A minibinder against a DUF4145 domain-containing protein

The starting design was a helical minibinder of 71 residues, set against a DUF4145 domain-containing protein from Katanobacteria. All structures and outcomes described here were computed, and none was checked by experiment.

Target sequence: MFNFLKKLFGPGLFSTITKHNLTSAEEESIKIAWARVENYLSISSPSSLRQAVVEADKIFDKALKSLVKGETMGERLKNAKNLFRDYRDYQDVWEAHKIRNAIVHEDSYEAPYFVTKEAISKFKKGLSDIGISV

Starting binder sequence: SEELEKLLAKLRKALEMAKKVGIPEDFVEGAKADLKREKAEKGKITEKTVKALLDFVKSEIKKRNPGVDLN

Backbone model:
Amino acid sequence: MFNFLKKLFGPGLFSTITKHNLTSAEEESIKIAWARVENYLSISSPSSLRQAVVEADKIFDKALKSLVKGETMGERLKNAKNLFRDYRDYQDVWEAHKIRNAIVHEDSYEAPYFVTKEAISKFKKGLSDIGISV
Amino acid sequence: SEELEKLLAKLRKALEMAKKVGIPEDFVEGAKADLKREKAEKGKITEKTVKALLDFVKSEIKKRNPGVDLN
């Protein structure tokens, strides 16, 4: 049975991608959470800008956990590469994730407004590519 | 300070390169606006902000032009 299925469908069906679309419940949960990100960005204080990036990263990874296998967000991002419509959009999400890592791990790092706005836009575009219009 | 002036010179060069490699003008103006915002809010531009902007602009340039030397 298992060897027959592998032969019939090929190795690609046993890939790291678990599904190609989120459920309606998953989409709605993410859309509701994204409203908080937009609110943090509009407040624009240093602490709100920090929270906007941290929350956007968390929401993006929530979508990834539903679509692909992986033990870390970095691994999940690599496994989701082909779900992105455009390679540049994939690179952009990696860059936004690196900004989040700088915020969390570097005591003196503070993302300015434009850098934060661009990181949020990159996560938002990435969500659209993988099936969530926020 | 002398270090701030060096960082600002590097940022200006990076923004000029960004224009040359086709990065949209609104990206360049957005980065400049962060400097204006900090000066308006804090009365000065800090090394921390210029370093963050420089790294961000360099990353965008490198993404579009992997072989470009930004040093």

The binder met the target with its second and third helices. From helix 2, Phe27, Ala31 and Asp34 gathered around the target's Phe114, and Arg37 lay against its Tyr113. Helix 3 ran from a target loop containing Ser108, Tyr109 and Pro112, past a largely hydrophobic patch, to a charged area that included the target's Asp92, Glu95 and Lys122.

The first mutant was L53F, in helix 3, where leucine rested against the target's Pro112. It was predicted to be a far poorer binder than the starting design. No reliable bound arrangement emerged. Phenylalanine is also hydrophobic, but its broad, rigid ring may not have fitted the space beside the proline.

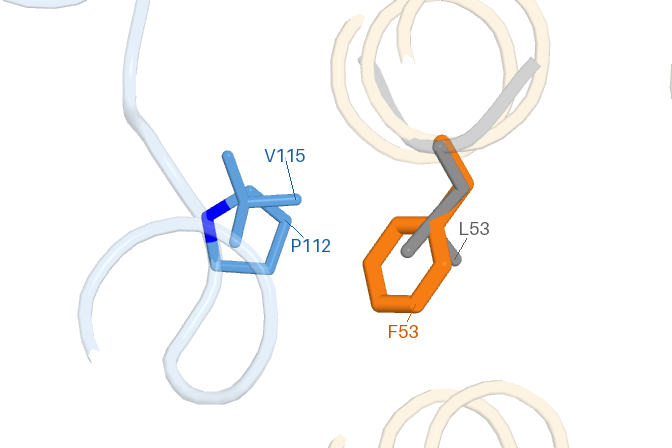
L53F overlaid on the earlier pose near target Pro112 and Val115, with the old side chain gray, the new one orange and target residues blue. The close-ups each come from a single predicted structure, whose polar contacts are dashed; a bond that most other predictions lack is treated as absent in the text.

A52G removed the methyl group with which helix 3 touched the target's Tyr109 and Pro112. With this swap, the binder's engagement was expected to be severely impaired. The model could not place it with confidence. Glycine offers no side chain to the loop and tends to loosen a helix, and either effect could have mattered.

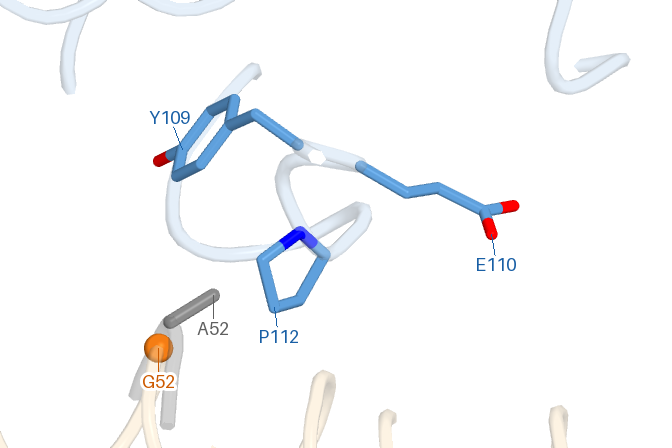
A52G beside target Tyr109, Glu110 and Pro112.

L53R put a long, positively charged side chain in place of the leucine on the target's Pro112. The predicted consequence was greatly weakened binding. Again there was no dependable complex to inspect. Burying a charge against a nonpolar ring is costly, and arginine, like phenylalanine, probably had the wrong shape as well.

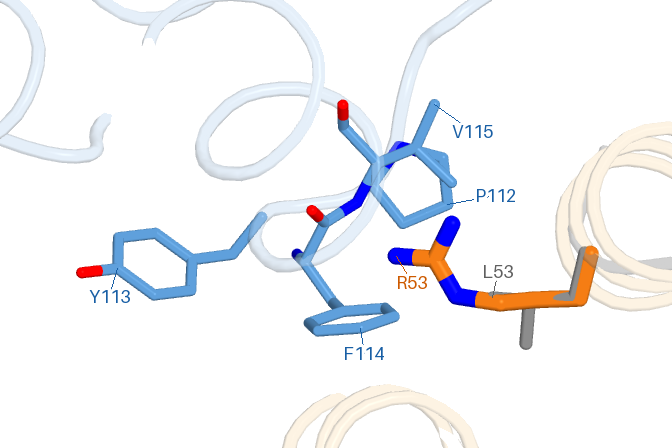
L53R overlaid on the earlier pose, with target residues Pro112 to Val115.

L53I exchanged that same leucine, the neighbor of the target's Pro112, for its isomer. With isoleucine in place, the binder plausibly bound much worse in the model. Ile53 still touched the proline, and the binder's Asp34 gained a hydrogen bond to the backbone of target Val115, but its Ala52 lost contact with Pro112. Isoleucine branches closer to the backbone and may have shifted the helix. Together, these swaps suggested that the position needed leucine's particular shape.

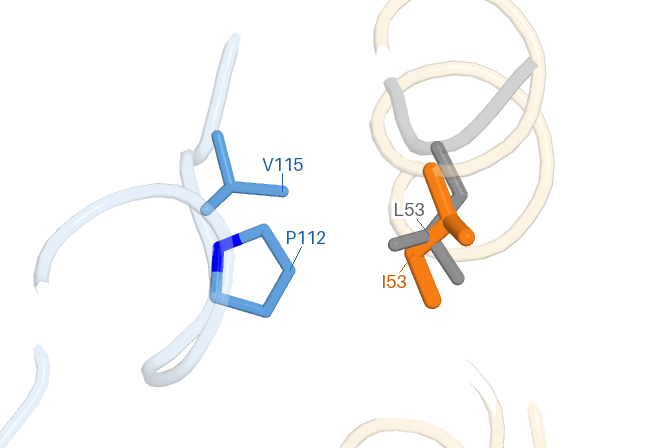
L53I next to target Pro112 and Val115.

E60V altered a helix 3 glutamate that formed a salt bridge with the target's Lys122 while sitting near the like charges of its Asp92 and Glu95. The variant showed far poorer predicted binding. It had no trustworthy docked position. Any relief from repulsion was apparently outweighed, perhaps because a short, branched side chain suited neither the helix nor these charged surroundings.

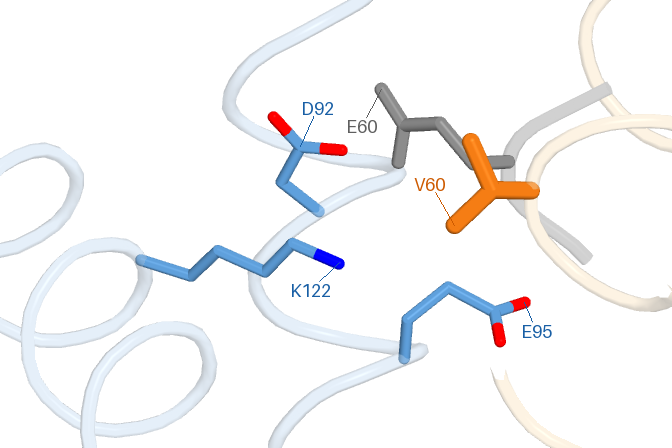
E60V among target Asp92, Glu95 and Lys122.

K48M replaced a lysine near the start of helix 3, which leaned on the target's Ser108, with an uncharged residue of similar length. This was likely a much poorer binder than the best design so far, according to the prediction. Met48 touched the target's Glu110 instead, while the binder's Ala52 lost target Tyr109 and its Phe56 lost target Ile99. The positive charge may have helped to seat the helix beside this acidic loop.

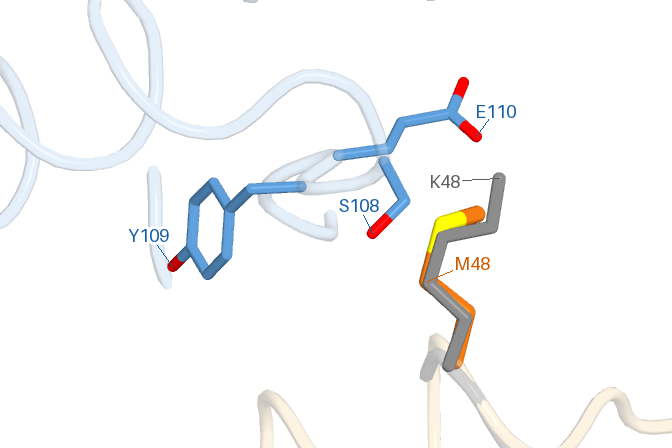
K48M alongside target Ser108, Tyr109 and Glu110.

A31F enlarged a helix 2 alanine that touched the target's Phe114. Engagement with the target was predicted to be badly impaired. No convincing complex was found. Aromatic rings often pair well, but an alanine already within touching distance probably left too little room for another ring.

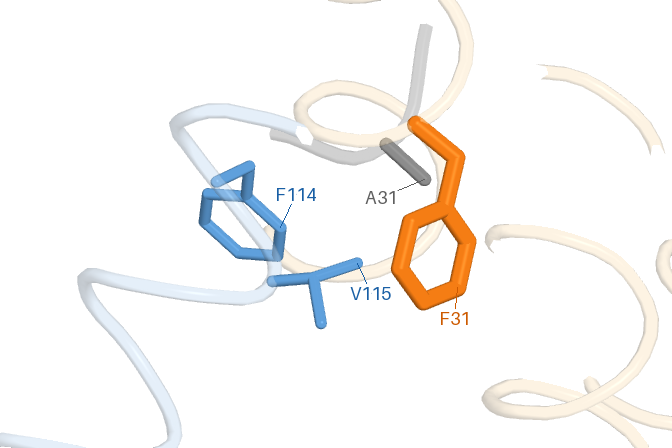
A31F near target Phe114 and Val115.

S59A took away the hydroxyl with which a helix 3 serine hydrogen-bonded to the target's Glu95. The computed consequence was strengthened binding. Ala59 only grazed the glutamate, so the contacts did not explain the gain. Alanine favors a helix more than serine does, and an exposed hydrogen bond may have been worth little. This mutant became the best design so far, and later swaps were made with Ala59 present.

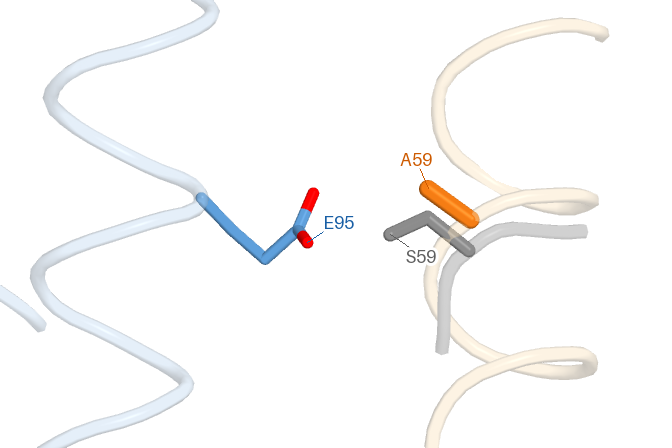
S59A opposite target Glu95.

A52E introduced a longer, acidic side chain where the binder's alanine had started out against the target's Tyr109 and Pro112. With it in place, the binder was expected to bind much worse. The prediction did not settle on a bound arrangement. Glutamate may have crowded the loop and repelled the target's Glu110. Since glycine had also fared badly, a small nonpolar side chain seemed to fit best.

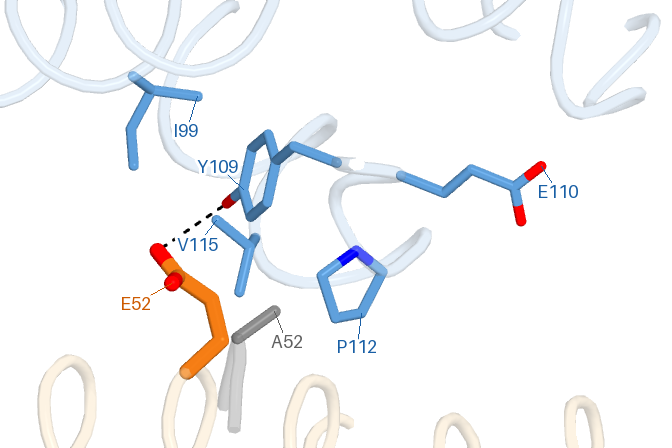
A52E with target Ile99, Tyr109, Glu110, Pro112 and Val115.

T49V turned the hydroxyl of a helix 3 threonine, which touched the target's Pro112, into a methyl group. The variant showed better predicted binding. Val49 lay against both Pro112 and Glu110 of the target, and the binder's Asp34 added hydrogen bonds to the backbone of target Tyr113 and Val115. Meanwhile the binder's Ala31 lost target Phe114, its Ala52 lost Pro112, and its Glu38 came near the like charge of Glu110. Valine keeps threonine's shape, and its nonpolar surface probably suited the proline better and let the binder settle a little differently. The best design so far now carried T49V/S59A.

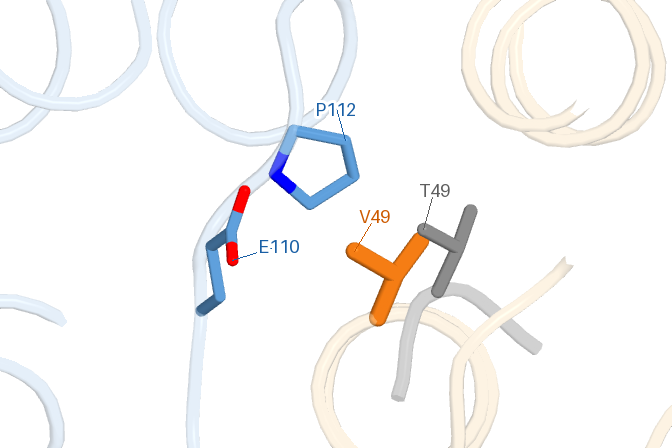
T49V beside target Glu110 and Pro112.

K48E reversed the charge of the binder's Lys48, which by now lay along the target's Ser108, Tyr109 and Glu110 and shared a backbone-to-backbone hydrogen bond with Glu110. It was predicted to be a far poorer binder than the best design so far. Its placement was too uncertain to read. The target loop carries Glu106, Asp107 and Glu110, so another negative charge was probably repelled.

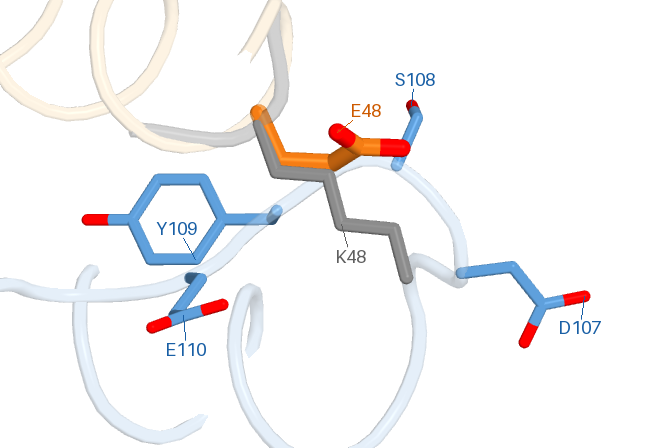
K48E overlaid on the earlier pose, with target residues Asp107 to Glu110.

E60D shortened the binder's Glu60, which at this stage only brushed the target's Lys122, while keeping its charge. Engagement was expected to be impaired. Asp60 made no lasting contact with the target. Farther along the helix, the binder's Lys48 lost target Tyr109 and its backbone bond to Glu110, and its Lys51 lost a salt bridge with target Glu106. Aspartate, like valine, is shorter than glutamate and less comfortable in a helix, so reach or helix stability may have mattered more than charge alone.

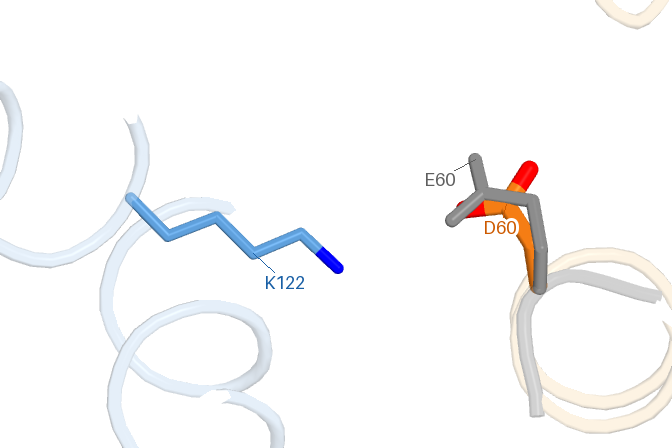
E60D and target Lys122.

K48M was then tried on the T49V/S59A background, where the lysine ran along the target's Ser108, Tyr109 and Glu110. The predicted consequence was sharply weakened binding. Met48 still touched Ser108 and Glu110, but the Tyr109 contact and the backbone hydrogen bond were gone, as was the salt bridge from binder Lys51 to target Glu106. On both backgrounds, matching lysine's length without its charge seemed insufficient.

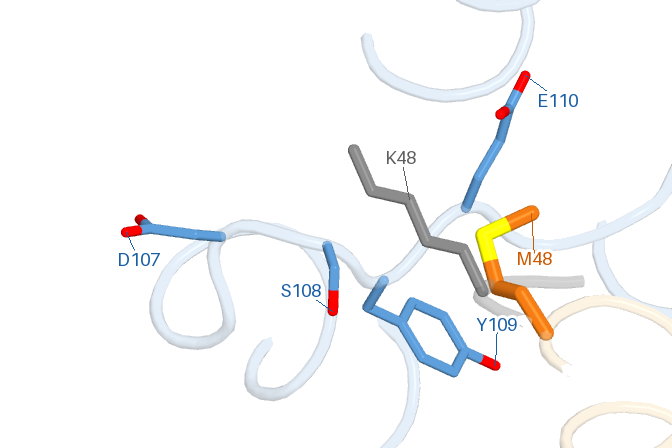
K48M alongside target Asp107, Ser108, Tyr109 and Glu110.

K48L put a branched hydrophobic residue in place of the same lysine on the target's Ser108 to Glu110 stretch. In the model, this binder plausibly bound much worse. It adopted a different pose, with Leu48 against the target's Lys98 and Ile99. Every replacement at this position had removed the positive charge, which supported the inference that lysine helped to hold the binder at the acidic loop.

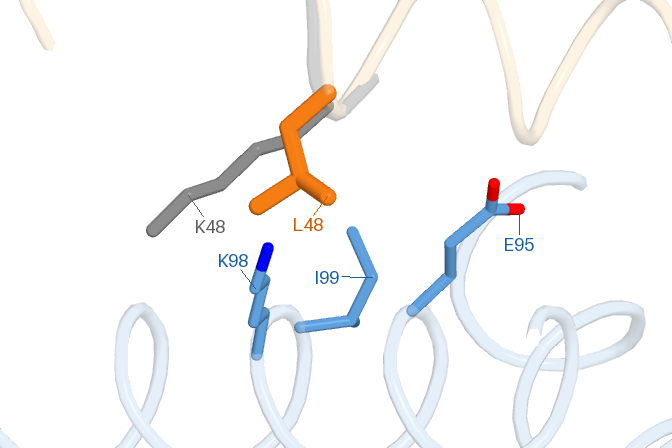
K48L with the old binder overlaid on the new pose, near target Glu95, Lys98 and Ile99.

F56L reduced the helix 3 phenylalanine that spanned the target's Ile99, Phe114, Val115 and Glu118. The variant showed poorer computed binding. Leu56 kept the other contacts but no longer reached Ile99. The binder's Phe27 picked up target Glu118 and its Ala31 regained Phe114, while its Lys48 traded its snug contact with Ser108 for a hydrogen bond and lost the backbone bond to Glu110. The smaller side chain probably underfilled the patch, and the resulting adjustments did not compensate.

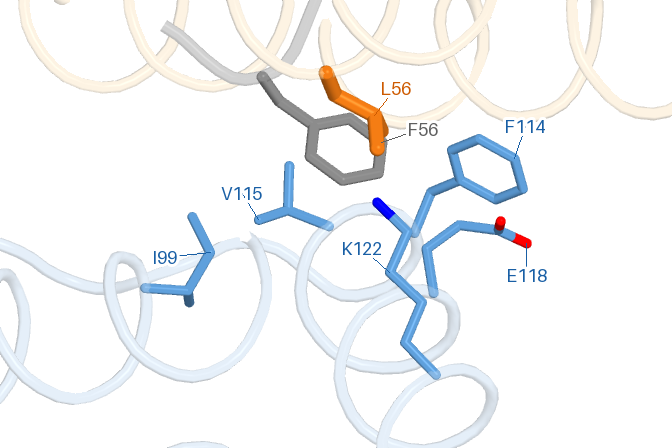
F56L among target Ile99, Phe114, Val115, Glu118 and Lys122.

D34I replaced the helix 2 aspartate that touched the target's Pro112 and Phe114 and hydrogen-bonded to the backbone of its Tyr113, Phe114 and Val115. This was predicted to be a much poorer binder than the best design so far. No credible bound structure resulted. Those target residues begin a helix, where free backbone NH groups welcome a carboxylate. Isoleucine cannot accept such bonds, which likely cost the binder an anchor.

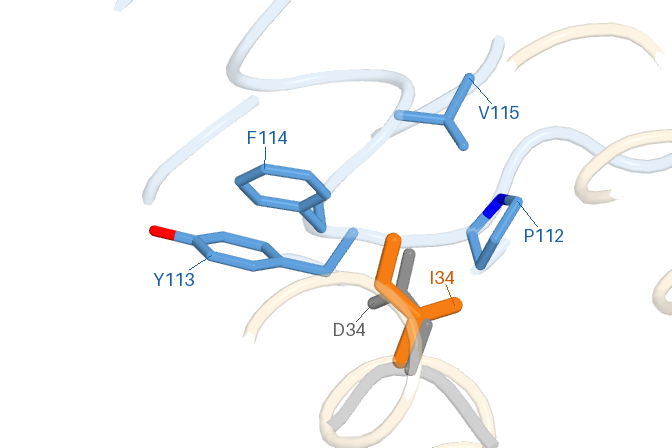
D34I overlaid on the earlier pose, with target residues Pro112 to Val115.

V49G stripped away the binder side chain resting on the target's Glu110 and Pro112. Engagement was expected to be heavily impaired. The model gave no firm placement. Glycine presumably left a gap over the proline, which both threonine and valine had covered, and it may also have loosened helix 3.

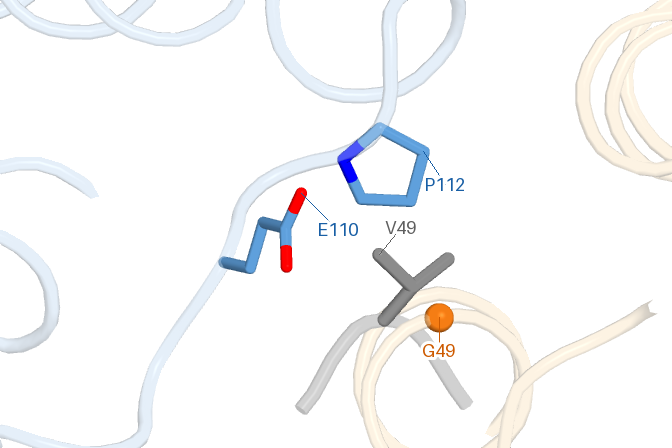
V49G beside target Glu110 and Pro112.

D34L substituted leucine for the binder aspartate that bonded to the target backbone from Tyr113 to Val115. The predicted consequence was weakened binding. The binder moved to another pose, with Leu34 against the target's Ser42 and Ile43. The milder decline than with isoleucine therefore did not mean that leucine suited the original site. Neither hydrophobic residue preserved that pose, consistent with a need for aspartate's hydrogen bonds.

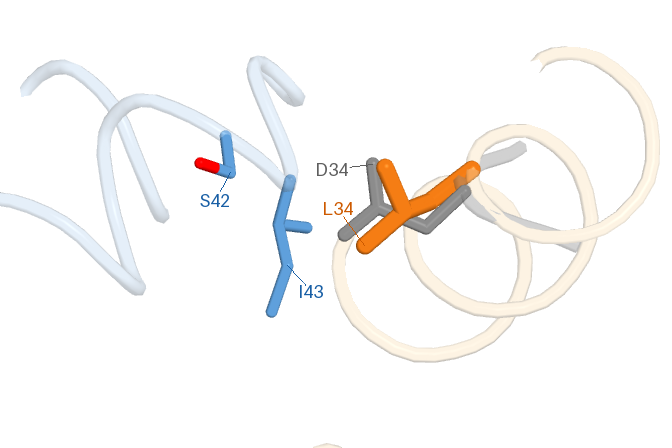
D34L with the old binder overlaid on the new pose, near target Ser42 and Ile43.

The best design overall was T49V/S59A, whose modelled interface was confident and whose predicted binding was far better than that of the starting design.

Final binder sequence: SEELEKLLAKLRKALEMAKKVGIPEDFVEGAKADLKREKAEKGKITEKVVKALLDFVKAEIKKRNPGVDLN

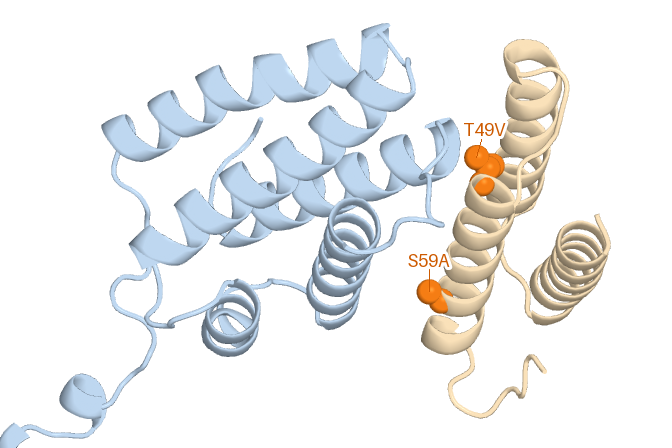
The whole final complex, with the target pale blue, the binder pale orange and the side chains that differ from the start as orange spheres.

For this target, the predictions favored a close fit around its Pro112 and the helix that follows. On the binder, that meant aspartate at 34 to accept hydrogen bonds from the backbone of target Tyr113 to Val115, valine at 49 and leucine at 53 against Pro112, and phenylalanine at 56 to span the patch from Ile99 to Phe114 and Val115. They favored alanine at binder positions 31, 52 and 59, and glutamate over shorter residues at 60. The target's acidic loop was best met by lysine at 48, with the binder's Lys42 and Lys51 forming salt bridges to target Glu110 and Glu106, although those lysines were never varied. The changes to avoid were added bulk at 31 or 52, glycine at 49 or 52, a different shape at 53, a smaller side chain at 56, a hydrophobic residue at 34, and loss of the positive charge at 48.